Researcher: This site mixes nonpolar helix faces with charged side chains and exposed loop backbone. How does a small protein cover the greasy parts while satisfying the polar groups it buries? The target is a Sporulation initiation factor Spo0A C-terminal domain-containing protein from a Clostridiaceae bacterium.

Target sequence: METRNREGLILIYACEFGLSLYKGTKYIRLILKHYMENGDFESAAGCKRAVSAAAKEAGIDTGNLKRGVLYSLRKNWAYGSAAAWKHYTGWEGAELPDKDAAIRLLCENYPAFEEKYTNGARIPSPWG

Starting minibinder, 63 residues: DEESRRDFREALRRLAEIDPSTRVSPAQGEFALRNMHRQARSREEFREAADEYLDAVREFPLQ

Modelled complex:
């Protein structure tokens, strides 16, 4: 997938979770960009490296980056993002996953989302 | 306010104009635009976010 198309698809993916304008939208988009660039999907280290690279690009430490993501995710939970969490990641908890788990789940499930959208077919949305 | 609501209706109209030709369903697009409208602190912030999103949607036409 070309870089331009990937950036747009990452935005669409984030918006499925209600991450439209909050600061965490920028941060998770950077994380996913680096996650796909490093290509290490078979180990937990891939997500950790993506978080580190995103924090470096954003000019902040990883703690602040993660906190920004979590804040944005929590703000959207009340507006129905739980349906997207179940649909795209299989998460069925009553509350948002812990911040490290939440970021890992978003990373781990993005490649499948990208694959579905590159096939040219409309993908069923949890939103109807 | 009326001007803010007009911006949102315009964004939905733009989505409808490209929707039959994209892989993003009407419900997906409406959910995204509704969240942007709720989160925006100004009309300009909403318009910029909606523009970015709709531009991204155009990159994924149905085949």
């Amino acid at each position: 997938m070309e870089t331009r198309n990937r950036e747009g698809l990452i935005l669409i993916y984030a918006c499925e979770f209600g991450l439209s304008l909050y600061k965490g939208t920028k941060y998770i988009r950077l994380i996913l960009k680096h996650y796909m660039e490093n290509g290490d999907f078979e180990s937990a280290a891939g997500c950790k490296r993506a978080v580190s690279a995103a924090a470096k690009e954003a000019g902040i430490d990883t703690g602040n980056l993660k906190r920004g993501v979590l804040y944005s995710l929590r703000k959207n939970w009340a507006y129905g993002s739980a349906a997207a969490w179940k649909h795209y990641t299989g998460w069925e908890g009553a509350e948002l996953p812990d911040k490290d788990a939440a970021i890992r789940l978003l990373c781990e499930n993005y490649p499948a989302f990208e694959e579905k959208y590159t096939n040219g077919a409309r993908i069923p949305s949890p939103w109807g | 306010d009326e001007e803010s609501r007009r911006d949102f209706r315009e964004a939905l109209r733009r989505l409808a104009e490209i929707d039959p030709s994209t892989r993003v369903s009407p419900a997906q697009g409406e959910f995204a635009l509704r969240n942007m409208h709720r989160q925006a602190r100004s009309r300009e912030e909403f318009r910029e976010a909606a523009d970015e999103y709709l531009d991204a949607v155009r990159e994924f036409p149905l085949q």

Modeller: The structures are computer models, and every effect on binding is predicted from them rather than measured. The binder's second and third helices and adjoining loops form most of the interface. Each candidate is compared with the template, the best design so far.

Researcher: What happens with the binder replacements R38→M and F60→H?

Modeller: The candidate performs about like the template in silico and is not kept. In helix 2, M38 still touches target Y79 but cannot make arginine's hydrogen bonds to Y22 and N76. In the tail, H60 retains target N5 and L9 and trades I12 for Y117, while binder V57 picks up I12. Histidine's flat ring may partly stand in for phenylalanine.

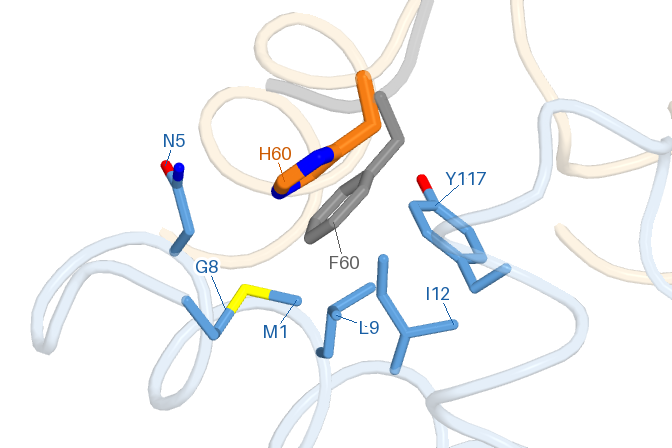
F60→H near target N5, L9, I12 and Y117, with the old side chain gray, the new one orange and target residues blue. Each close-up shows one of several predicted models, with close polar atoms joined by dashes; only those that persist from model to model count as bonds in the text.

Researcher: How about F31→L with A56→G?

Modeller: This pair is far less likely to bind, by the model. L31 in helix 2 still meets target W127, though without an aromatic face. In helix 3, G56 loses alanine's contact with target G8 and I12. Glycine also tends to loosen helices, but either replacement could be responsible.

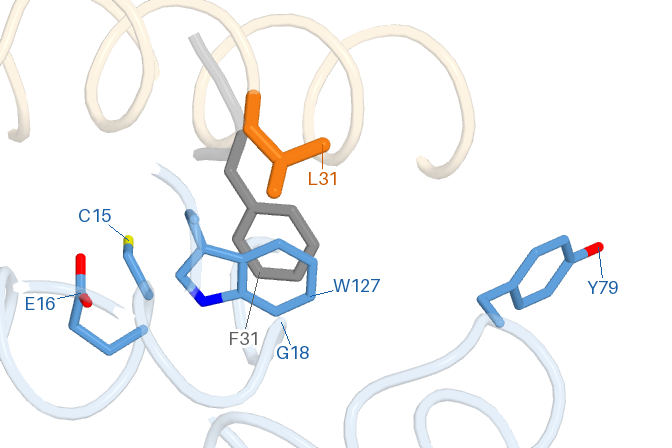
F31→L beside target C15, E16 and W127.

Researcher: And T22→V with P26→A?

Modeller: The calculation favors this candidate, which becomes the template. Binder loop residue 22 keeps its backbone hydrogen bond to target R122, and residue 26 in helix 2 has no lasting target contact either way. Binder V57 gains target I12, but it also does so in the neutral first candidate, so the contacts leave the improvement unexplained.

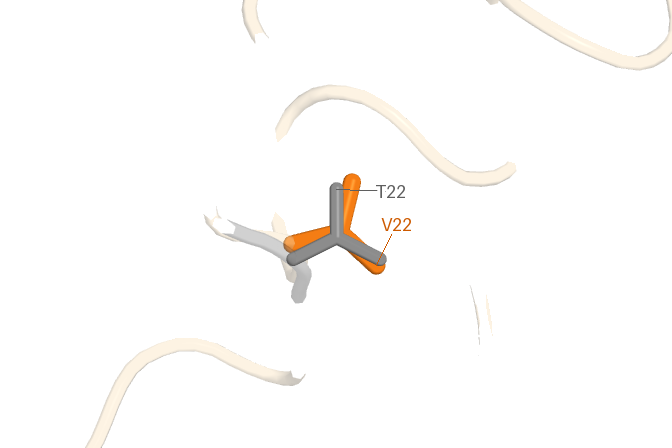
T22→V, with no target residue close enough to be drawn.

Researcher: What do A49→R and E52→S do in helix 3?

Modeller: They are predicted to diminish binding. R49 keeps target L21 and adds L11 and a hydrogen bond to the S20 backbone, but brings positive charge near target R29. Meanwhile, S52 gives up glutamate's salt bridge to R29 and only grazes L11. Replacing attraction with repulsion probably outweighs the added contacts.

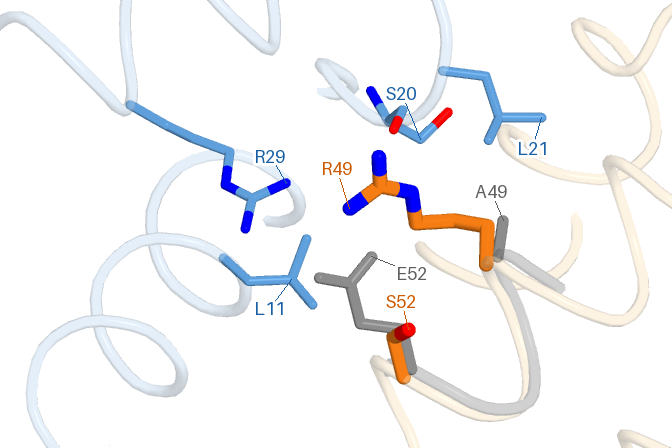
A49→R and E52→S with target L11, S20, L21 and R29.

Researcher: What about D19→E and E59→A?

Modeller: This candidate outperforms the template in silico and takes its place. E19 in helix 1 holds target R122 as aspartate does, through a backbone hydrogen bond and a salt bridge. Residue 59 in helix 3 only brushes target N5 before and after, and binder A27 gains target W127. Both new residues suit helices, which might help, though the contacts offer no clear cause.

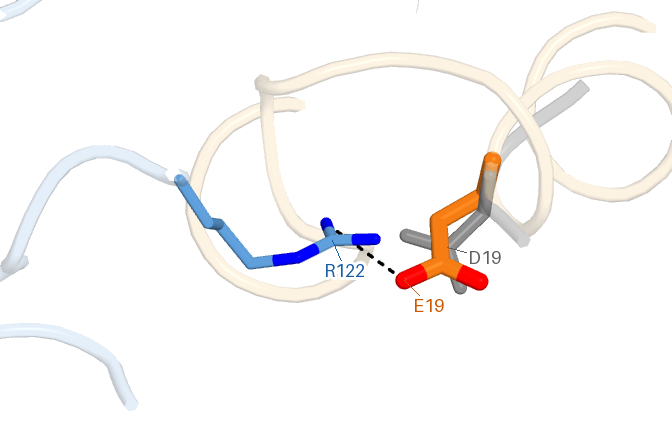
D19→E next to target R122.

Researcher: How do R23→D and Y53→F fare?

Modeller: They are strongly disfavored by the calculation. Binder R23 lies along target Y117, G120 and A121 and hydrogen-bonds to the Y117 backbone, whereas the short D23 merely touches Y117. Binder E19 and V22 also lose their backbone bonds to target R122, suggesting that the loop shifts. In helix 3, F53 keeps target C15 but loses I12, so the blame may be shared.

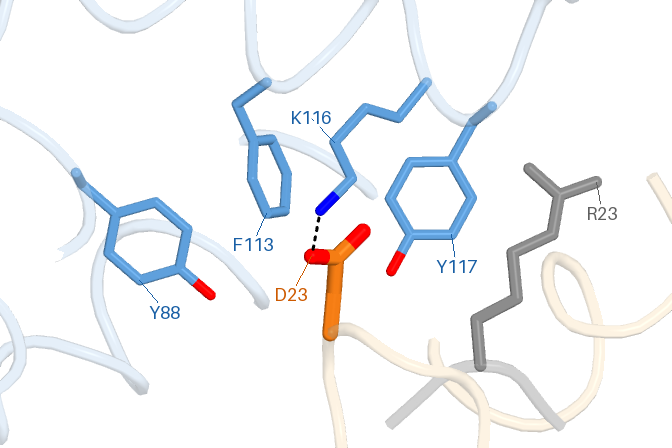
R23→D near target K116 and Y117, with the old binder laid onto the new pose.

Researcher: Suppose the replacements are Y53→L and F60→K.

Modeller: Predicted binding drops sharply. Y53 covers target I12 and C15, which L53 scarcely reaches. F60 rests on target N5, L9, I12 and Y117, while K60 just skims N5. Removing both rings and adding a charge probably leaves this largely nonpolar patch poorly covered.

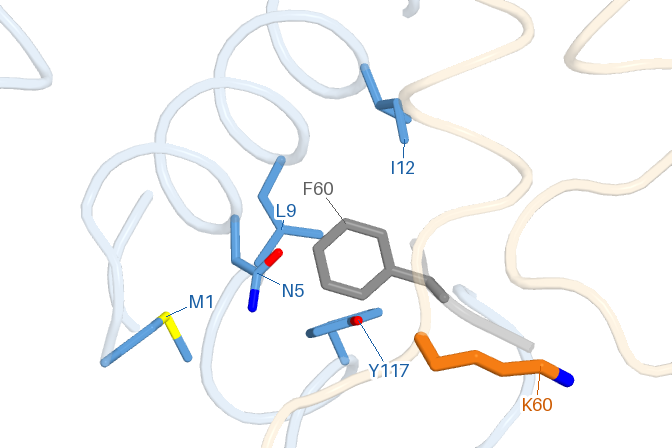
F60→K near target N5, L9, I12 and Y117.

Researcher: What comes of N35→T with F60→V?

Modeller: The candidate underperforms in silico. T35 settles against target G18, which asparagine hardly touches. V60 keeps target L9 and Y117 but loses N5 and I12, perhaps because it lacks phenylalanine's reach. Binder R38 and Q39 also lose hydrogen bonds to target Y22, another possible cost.

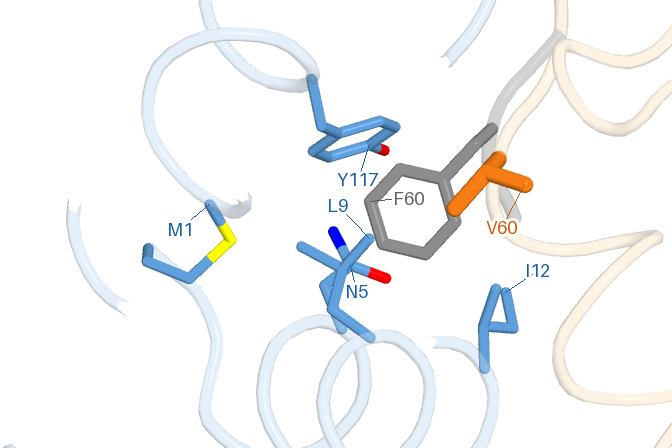
F60→V among target N5, L9, I12 and Y117.

Researcher: And R38→Y with L62→I?

Modeller: The model finds it about as likely to bind, and the template stays. Y38 lies against target Y79 without arginine's bonds to Y22 and N76. In the tail, I62 largely slips off target R122. Neither loss appears decisive.

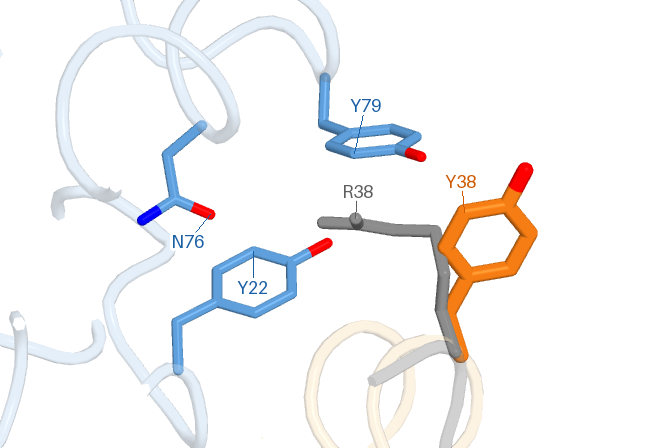
R38→Y beside target Y22, N76 and Y79.

Researcher: Where do S25→T and R38→L leave things?

Modeller: Predicted binding is essentially unchanged, so the template stands. In the binder loop, T25 preserves serine's hydrogen bond to the target G128 backbone and adds contact with R122. L38 makes no consistent target contact. With methionine, tyrosine and leucine all tolerated in these pairs, R38 seems less important than its hydrogen bonds suggest.

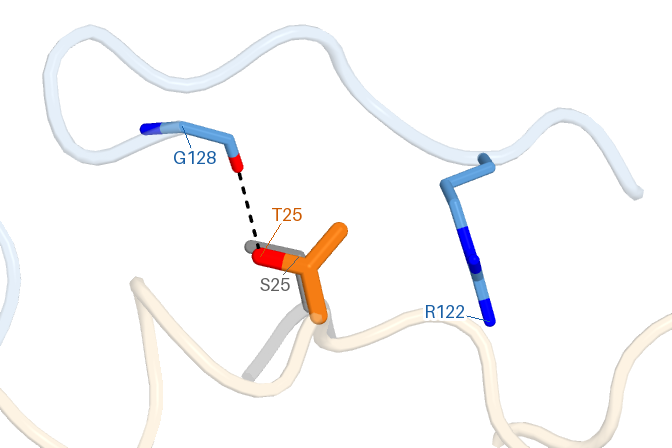
S25→T with target R122 and G128.

Researcher: What is the result of A56→I and F60→M?

Modeller: It underperforms by a wide margin in silico. I56 keeps target G8 but exchanges I12 for L11. M60 touches target G8, L9 and I12, losing N5 and Y117, and contacts around binder R23 rearrange. A branched side chain may be too bulky where alanine sits against the target helix, although the missing ring could matter too.

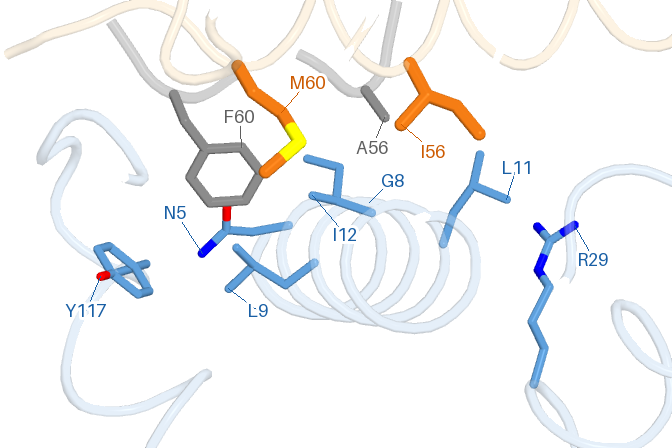
A56→I and F60→M against target G8, L9, L11 and I12.

Researcher: How does R23→N with Q28→K compare?

Modeller: The calculation disfavors it. N23 retains the bond to the target Y117 backbone but loses A121. In helix 2, Q28 hydrogen-bonds to target E16, while K28 makes a salt bridge there and adds hydrogen bonds to Y88 and the I123 and P124 backbones. However, binder V24, S25 and A27 lose target I12, G128 and W127, respectively. The new bonds may come at the expense of their neighbors' fit.

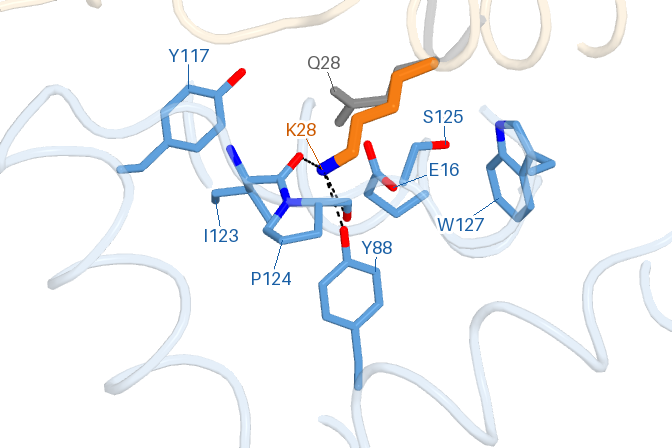
Q28→K among target E16, Y88, I123 and P124.

Researcher: What about Q39→G and F60→R?

Modeller: Binding becomes much less likely, by the model. Binder Q39 hydrogen-bonds to target N76 and the backbone of G18, S20, L21 and Y22, and glycine loses that whole network. R60 hydrogen-bonds to target N5 and touches L9, but leaves I12 and Y117. Polar anchoring and nonpolar cover go together, so their costs cannot be separated.

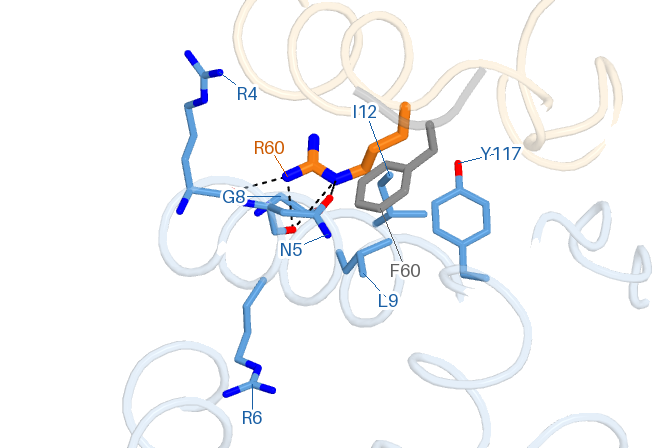
F60→R near target N5, L9, I12 and Y117.

Researcher: And R23→E with Q28→R?

Modeller: They are predicted to diminish binding greatly. R28 forms a salt bridge with target E16 and touches S125 and W127, but E23 loses steady contact altogether. Binder E19 and V22 lose their bonds to target R122. The resemblance to the D23 candidate suggests that an acid here unsettles the loop.

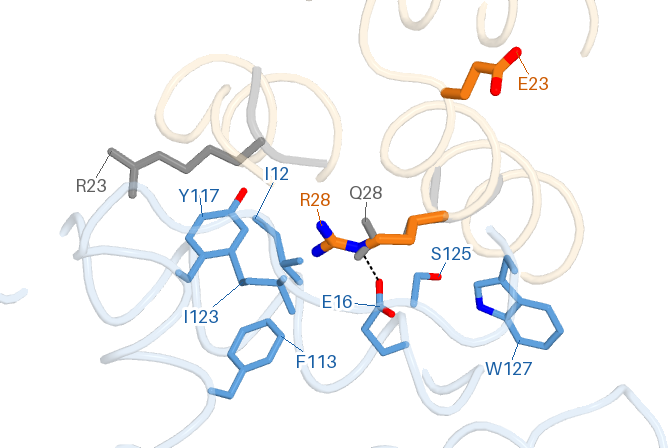
R23→E and Q28→R near target E16, Y117, S125 and W127.

Researcher: What happens with Q39→M and A40→V?

Modeller: This candidate is less likely to bind, by the model. M39 lies against target Y22, K75 and Y79, but cannot reproduce the amide's hydrogen bonds, and binder R38 loses its own. V40, in the following loop, gives up alanine's faint contact with target L21. Nonpolar contact seems a poor substitute for pairing with exposed backbone.

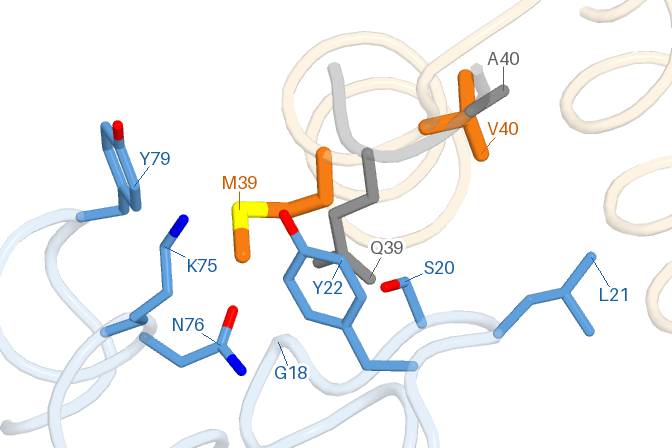
Q39→M and A40→V near target L21, Y22, K75 and Y79.

Researcher: How about E19→Q and Q28→F?

Modeller: The pair underperforms in silico. Q19 keeps the backbone bond to target R122 but, being neutral, loses the salt bridge. F28 touches target C15, E16 and W127 without hydrogen-bonding to E16. Each target charge loses a partner, which plausibly explains the decline.

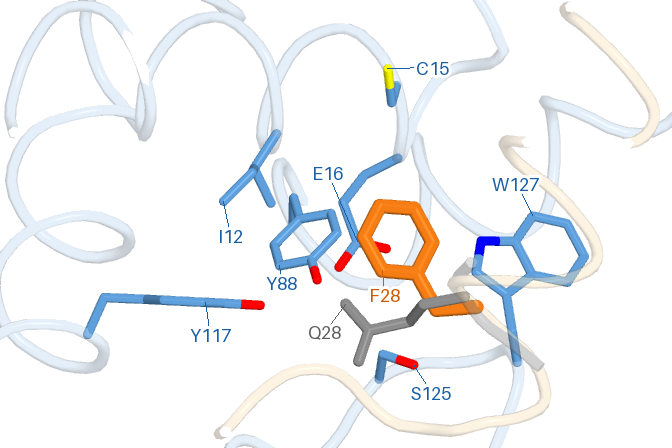
Q28→F beside target C15, E16 and W127.

Researcher: Which design comes out best overall?

Modeller: The template carrying D19→E, T22→V, P26→A and E59→A, which is more likely to bind than the start, by the model, and has a confidently predicted interface.

Final sequence: DEESRRDFREALRRLAEIEPSVRVSAAQGEFALRNMHRQARSREEFREAADEYLDAVRAFPLQ

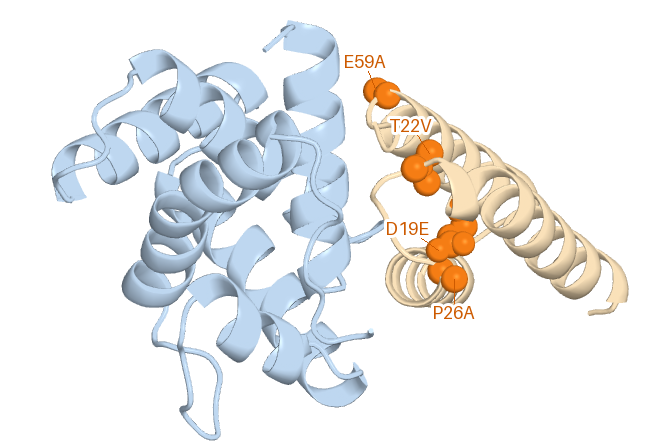
The whole final complex, with the target pale blue, the binder pale orange and side chains that differ from the start as orange spheres.

Researcher: So what does this target want from a binder?

Modeller: Since the replacements come in pairs, individual preferences are inferences. The predictions favor nonpolar cover along the target helix bearing L9, I12 and C15, using rings at binder 53 and 60 and a small alanine at 56. They also favor keeping binder F31 against target W127.

On the polar side, they favor binder R23 along target Y117, Q28 beside E16, Q39 bonded to the G18 to Y22 loop, and acids at 19 and 52 facing target R122 and R29. Binder positions 25, 38 and 62 appear more forgiving.

The calculation argues against an acid at binder 23, glycine or bulk at 56, lysine or arginine at 60, losing the amide at 39, and positive charge near target R29. Extra contacts seem to offer little when they disturb the surrounding fit.